# Fitting a helical minibinder to the sheet of a TY-Chap domain

This site poses a problem of mixed chemistry. Its floor is a β-sheet where aliphatic and aromatic side chains sit among polar ones, and its rim is rich in acidic residues. A binder has to cover the greasy patches without leaving buried polar groups short of partners.

The target is the TY-Chap N-terminal domain-containing protein, possibly just one domain of it: MQQQEHTAAVIARALDKLISEGTDGSYLIVAIDEVYFQFLSIGDLQQRWLYCEAVSNEFLPEGQKLEPEQITALTLLGFVETVETPNYSCDFNISDSAVLADIGRMTLQVFATIYLCPSDSEVDIDLHIEESPPELRLDD

The starting design is a 73-residue minibinder: NLPPILPGMNREELEELLATYQAAKARFKAILAEFRAQGFDEVPLAERIRIVMLESHSQFRIKAIRKRLRALD

Predicted starting complex, target first:
């Protein structure tokens, strides 16, 4: 219980950093072994959202593939199949920072209840903030 | 269309797959650099998302393969 709230808070802080500091090409990956979510920050100052992909059977190992009822559970959360990506995608409208905490908790709940990851699994959180290239170094 | 990471792959197979994903990541990073030079907001949103997701997926697979290789040591 306490561990899951700590991990959810770490994810939420990483999402906040992605939104506030992320530039073109920035992303966050949250993973347990081969099971992963990928996040992008999309939008402008007036309207921001996160684009999220959850791993599909295309990439899951044979022993971890989702059954139809697990896929249905993902779609009930708002994840959809598209022709453009083999993964399931979901958009999250970011109205305030409390939404980020909800996304962090949702991510852990999906690992546990849909992908059936063990409760003691190590969650890897990889935030990539793409640095703006330095100004051209013509006088360097 | 990049190959999956399969259970039981030996070191040689994993190293070949790693090189494949490293090349894919490099290609997607080059495309992102072109988007940046054009003006990232000038590129259609769906195309921006697609390329960033492909690059991030490649990086994830590189990390997963390196973890598998370390486990063989």
């Amino acid at each position: 219980m306490q561990q899951q709230e700590h991990t959810a808070a770490v994810i939420a802080r990483a999402l906040d950093k992605l939104i506030s500091e992320g530039t073109d090409g920035s992303y966050l990956i949250v993973a347990i072994d081969e099971v992963y979510f990928q996040f992008l920050s999309i939008g402008d100052l007036q309207q921001r959202w996160l684009y999220c992909e959850a791993v599909s059977n295309e990439f899951l190992p044979e022993g971890q593939k989702l059954e139809p009822e697990q896929i249905t559970a993902l779609t009930l959360l708002g994840f959809v199949e598209t022709v453009e990506t083999p993964n399931y995608s979901c958009d999250f409208n970011i109205s305030d920072s409390a939404v980020l905490a909800d996304i962090g908790r949702m991510t852990l709940q999906v690992f546990a209840t849909i992908y059936l990851c063990p409760s003691d699994s190590e969650v890897d959180i990889d935030l990539h903030i793409e640095e703006s290239p330095p100004e051209l170094r013509l006088d360097d | 269309n990049l190959p999956p990471i399969l259970p039981g792959m030996n070191r040689e197979e994993l190293e070949e797959l790693l090189a494949t994903y490293q090349a894919a990541k490099a290609r997607f990073k080059a495309i992102l650099a072109e988007f940046r030079a054009q003006g990232f907001d000038e590129v259609p949103l769906a195309e921006r998302i697609r390329i960033v997701m492909l690059e991030s997926h490649s990086q994830f697979r590189i990390k997963a393969i390196r973890k598998r290789l370390r486990a063989l040591d």

Every structure and binding effect here is a computer prediction, with nothing measured. The binder lays helix 2 across the sheet, while helix 1 and a loop reach the rim. Each step mutates the best design so far and is compared with it.

## The N-terminal loop and the middle of helix 2

Step 1 is P7S, in the binder's N-terminal loop, where the proline has no steady contact with the target. The predicted effect on binding is unfavorable, so P7 stays. Serine makes no steady contact either, and the interface offers no explanation. Possibly proline's rigid ring helps organize the loop.

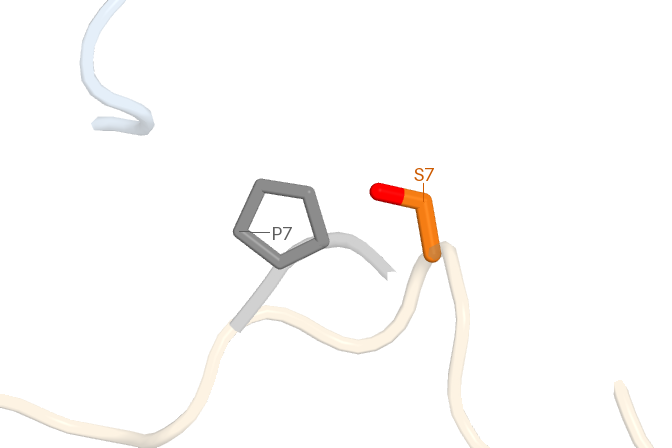
P7S, with no target residue near enough to draw; close-ups show the old side chain in gray, the new one in orange and target residues in blue. The close-ups each come from a single predicted structure, whose polar contacts are dashed; some don't hold up in repeat predictions, and the text doesn't count them.

Step 2 is E55P, in helix 2, where the glutamate only grazes target G25 and Y27. The binder bearing E55P is predicted to engage the target far less tightly than the best design so far. No reliable binding mode emerges, and E55 stays. Proline lacks the backbone NH that a helix needs, so it probably distorts the main binding helix.

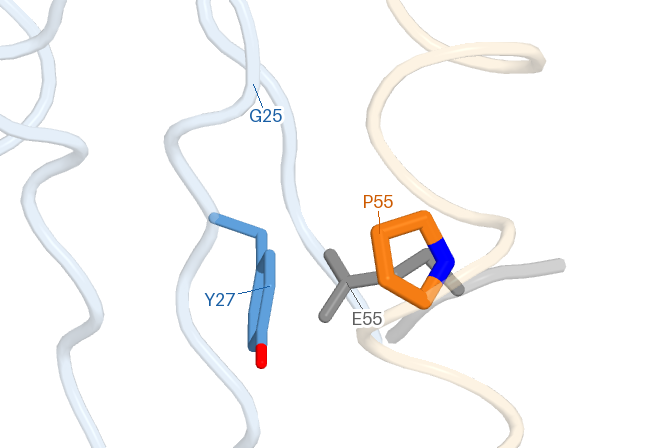
E55P by target G25 and Y27, with the variant overlaid on the earlier design's pose.

Step 3 is M53L. This helix 2 methionine rests against target Q38, L40, Y51 and E53, and has a backbone hydrogen bond to Q38. The M53L form is computed to perform worse, and is dropped. Leucine keeps all the same partners, so the contacts alone don't account for the loss. An unbranched, flexible methionine may simply fit this surface better.

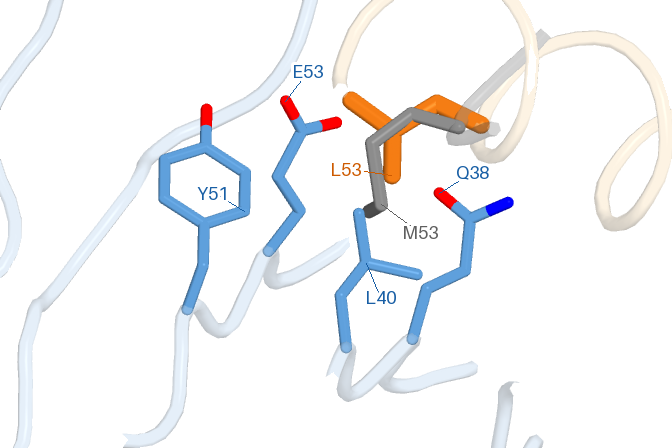
M53L among target Q38, L40, Y51 and E53.

Step 4 is S56A, about a turn along the helix, where the serine leans on target Y27 and hydrogen-bonds to Q38. The prediction is favorable, and A56 is carried forward. Alanine keeps the Y27 contact and gives up the hydrogen bond, while binder H57 gains a backbone hydrogen bond to target Q38. A small, nonpolar, helix-favoring residue plausibly seats well here and frees Q38 for another partner.

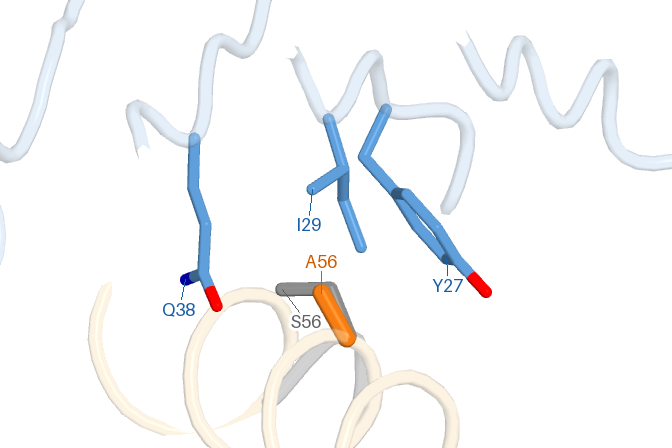
S56A beside target Y27, I29 and Q38.

## The flanks of helix 2 and the acidic rim

Step 5 combines I49L and F60Y, both in helix 2. Binder I49 touches target I42 and Y51, and binder F60 lies against target I29, A31, E34 and Y36. The double mutant is predicted to engage far less tightly than the best design so far, and is discarded. It has no dependable pose. Leucine's different branching or tyrosine's added hydroxyl could spoil the fit, but this step cannot separate them.

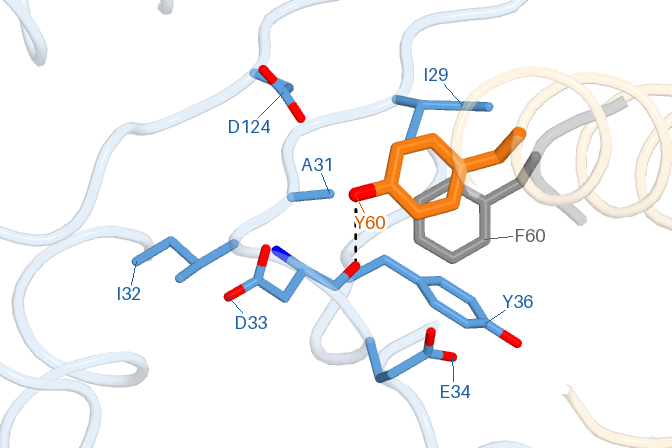
F60Y with target I29, A31, I32, D33, E34, Y36 and D124.

Step 6 is K29R, in helix 1, where the lysine just brushes target E130. Against the target, the K29R form is predicted to perform better, and it becomes the best design so far. Arginine forms a salt bridge with E130. Since the charge is unchanged, the gain probably comes from the guanidinium group's longer reach and its ability to donate several hydrogen bonds.

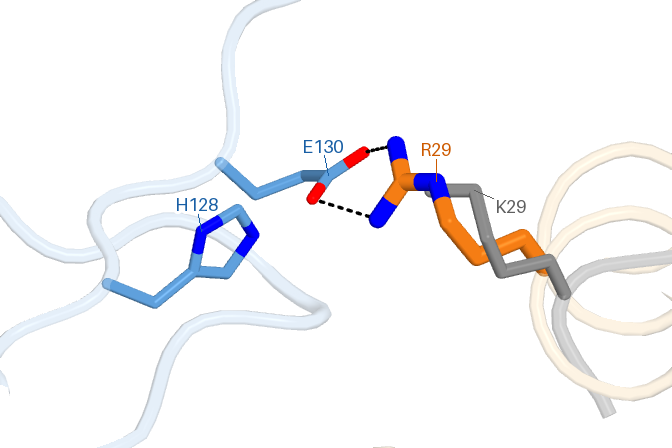
K29R near target H128 and E130.

Step 7 pairs L2F with F60N. Binder L2, in the N-terminal loop, has no steady target contact, while F60 still covers target I29, A31, E34 and Y36. The predicted effect is strongly favorable, and both mutations are kept.

Binder F2 now lies against target F59, and N60 retains the contact with target I29 while hydrogen-bonding to the backbone of D33. Elsewhere, binder I5 picks up target E34, binder E55 picks up target Y27, and binder A56 picks up target Q38. Binder L45 and I49 both lose target I42. The binder seems to settle a little differently, with a new aromatic contact and a polar residue facing the acidic loop. Neither mutation is tried alone, so the credit belongs to the pair.

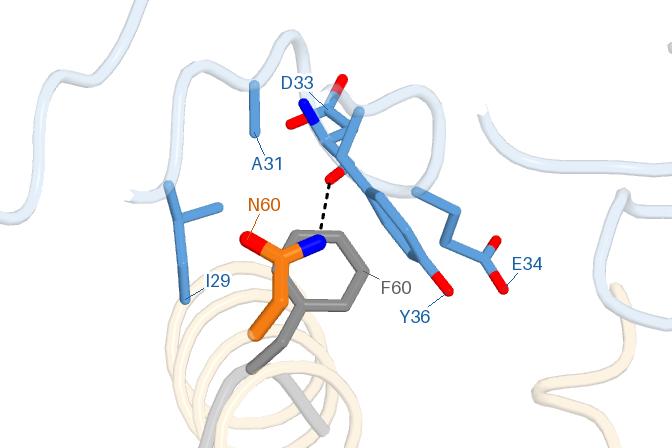
F60N with target I29, A31, D33, E34 and Y36.

Step 8 is A56N. The alanine is by now nestled against target Y27, I29 and Q38. The binder bearing A56N is predicted to engage far less tightly, so A56 remains. No credible pose is found. The likely reason is that a larger, polar amide does not fit where the helix runs so close to the sheet.

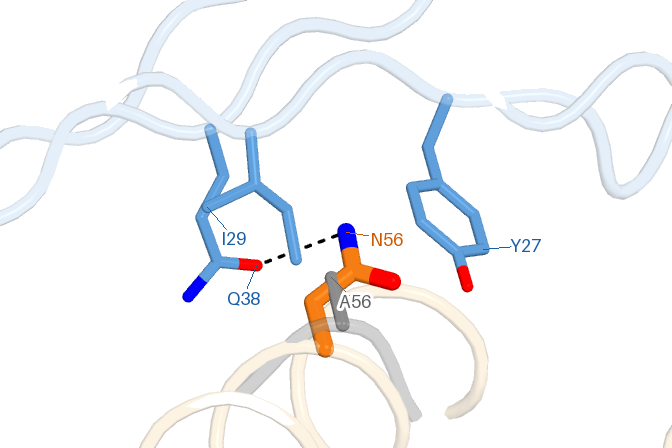
A56N against target Y27, I29 and Q38.

Step 9 combines I5G and K67H. In the binder's loop, I5 touches target E34, and late in helix 2, K67 forms a salt bridge with target D33. This form is computed to perform far worse than the best design so far, and is rejected. The pose changes, and neither new residue holds a steady contact. Glycine removes a packing side chain, and histidine is shorter than lysine and mostly uncharged. Either or both could weaken the hold on this acidic loop.

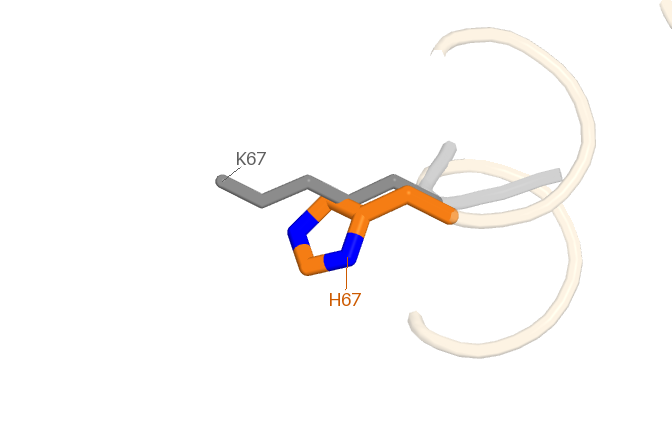
K67H, with the old binder overlaid on the new pose and no target residue near enough to draw.

## Peripheral contacts with target aspartates

Step 10 is F40D, in the loop between the binder's helices, where the phenylalanine rests on target D24. The prediction is essentially no effect, and F40 is retained. Aspartate makes no steady contact, and binder R36 loses its packing against target E130. These edge contacts apparently contribute little, and solvent may soften any repulsion from the new charge.

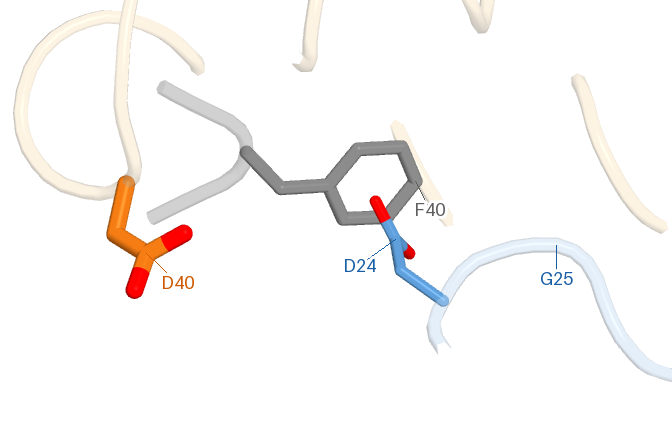
F40D near target D24 and G25.

Step 11 is K63R, in helix 2. The lysine lies against target D124 and forms salt bridges with both D124 and D126. The binder bearing K63R is predicted to engage about as tightly as the best design so far, which keeps its lysine. Arginine preserves the D124 interactions but exchanges the D126 bridge for a hydrogen bond to the target's D33 backbone. That looks like an even trade.

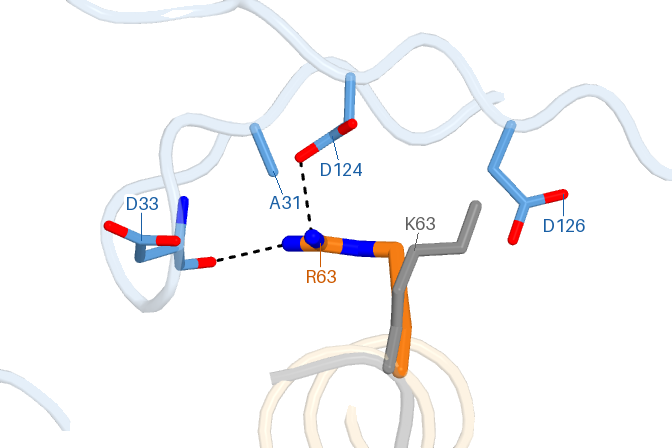
K63R among target A31, D33, D124 and D126.

Step 12 is F40Y, again replacing the ring that rests on target D24. In the prediction, the F40Y form performs on a par with the best design so far, and is not adopted. Tyrosine makes the same contact, and its hydroxyl gains no evident partner. Together with F40D, this suggests a tolerant position.

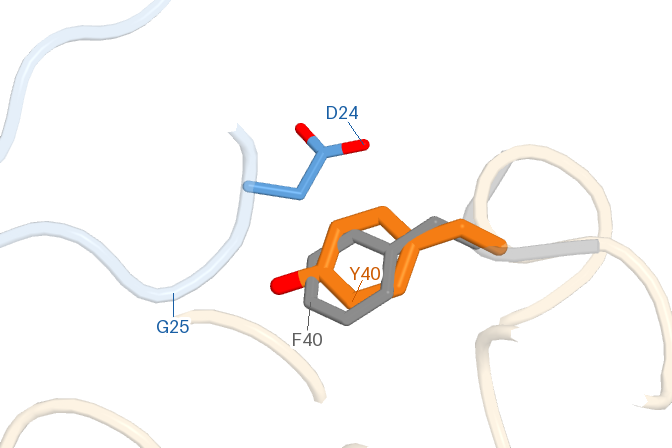
F40Y near target D24 and G25.

## The center of the sheet and its neighbors

Step 13 joins F2Y and A56R. Binder F2 touches target F59, and binder A56 sits against target Y27, I29 and Q38. The predicted effect is strongly unfavorable, and neither is kept. The complex has no trustworthy pose. Given A56N, a bulky, charged arginine is the natural suspect, but the tyrosine's share is unknown.

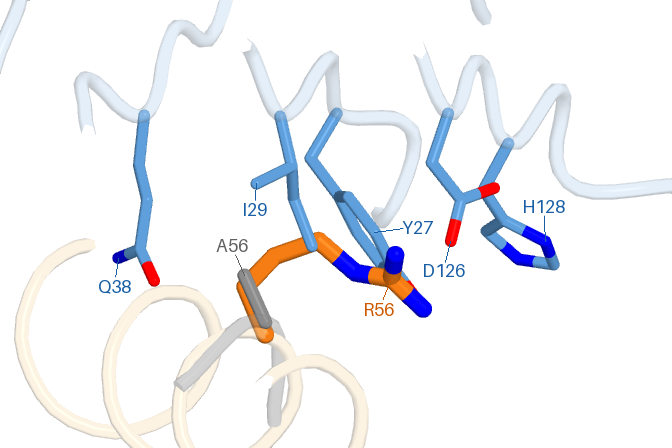
A56R with target Y27, I29, Q38, D126 and H128, the variant overlaid on the earlier design's pose.

Step 14 is H57Q. This helix 2 histidine hydrogen-bonds to target Y36, touches target F59 and has a backbone hydrogen bond to target Q38. The binder bearing H57Q is predicted to engage far less tightly, so H57 stays. The binder adopts another pose, with glutamine against target T113. Glutamine can hydrogen-bond, but perhaps cannot reproduce the geometry and flat packing face of the imidazole ring.

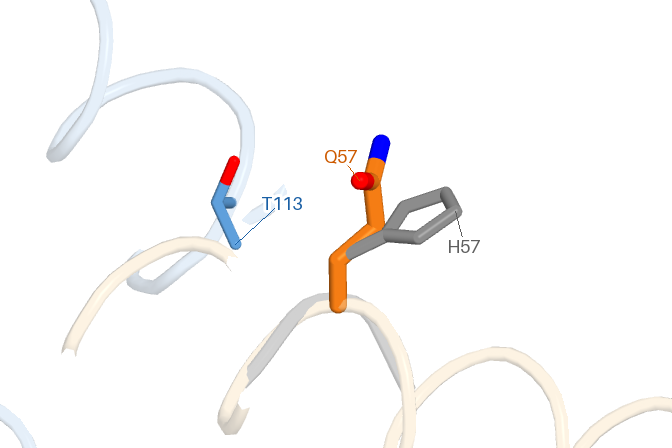
H57Q and target T113, with the old binder overlaid on the new pose.

Step 15 is H57M, replacing the same histidine and its links to target Y36, Q38 and F59. The H57M form is computed to perform far worse than the best design so far, and is set aside. Again the pose differs, with methionine only skimming target T113. Neither a flexible polar chain nor a flexible greasy one substitutes, which suggests that histidine's combination of ring and hydrogen bonding matters.

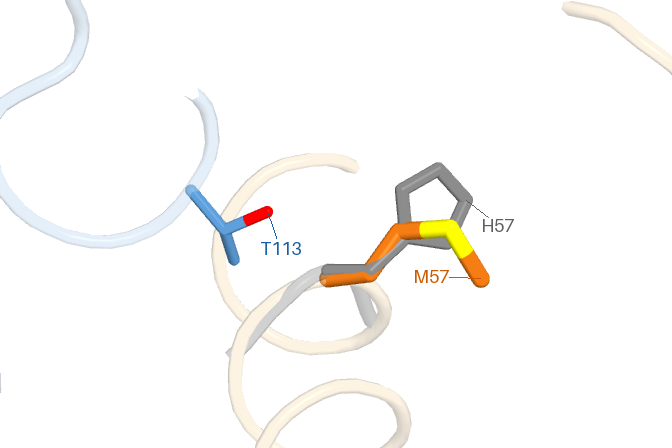
H57M and target T113, with the old binder overlaid on the new pose.

Step 16 combines R29K and A56Q. Binder R29 has a hydrogen bond to target H128 and a salt bridge with target E130, while A56 contacts target Y27, I29 and Q38. The prediction is strongly unfavorable, and both are rejected. No convincing pose remains. R29K undoes an earlier gain, but designs with lysine there did dock, so crowding by glutamine is probably the larger problem. The step does not isolate it.

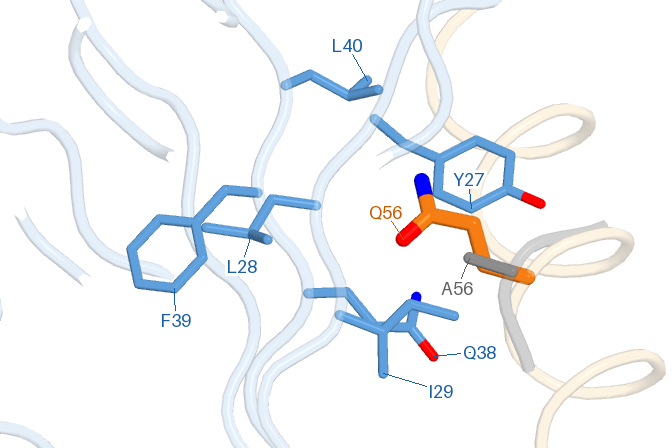
A56Q with target Y27, L28, I29, Q38, F39 and L40.

## The whole interface

The best design overall comes from step 7 and carries L2F, K29R, S56A and F60N. It is predicted to bind far better than the starting design, with a confidently modelled interface.

Its sequence is: NFPPILPGMNREELEELLATYQAAKARFRAILAEFRAQGFDEVPLAERIRIVMLEAHSQNRIKAIRKRLRALD

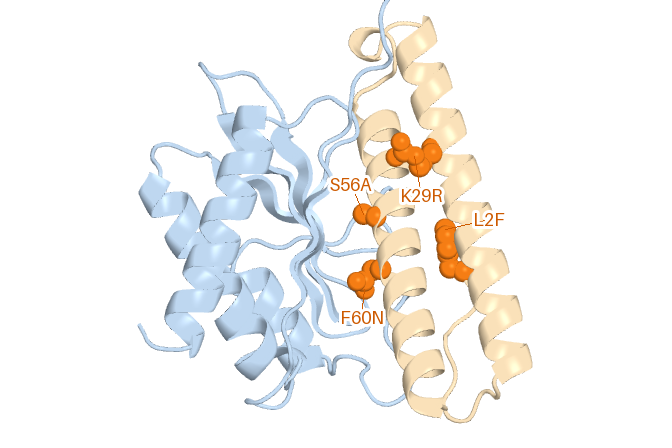
The final complex, with the target in pale blue, the binder in pale orange and side chains that differ from the start as orange spheres.

The predictions favor an unbroken helix 2 lying close against the sheet. Binder I49, V52 and M53 cover the patch around target L40, with methionine preferred over leucine at 53. Binder position 56 does best with a small, nonpolar alanine facing target Y27, I29 and Q38. Position 57 favors histidine, which reaches target Y36 and F59.

Around that core, the predictions favor arginine at binder position 29 for target H128 and E130, and the pairing of F2 against target F59 with N60 at the target's D33 backbone. Binder position 63 accepts lysine or arginine beside target D124, and position 40 accepts phenylalanine, tyrosine or aspartate. Binder I5 and K67, which hold target E34 and D33, are worth keeping, although they are only tested together.

The changes to avoid, by these predictions, are proline within helix 2, larger polar side chains at 56, glutamine or methionine at 57, the I49L and F60Y combination, and serine in place of P7.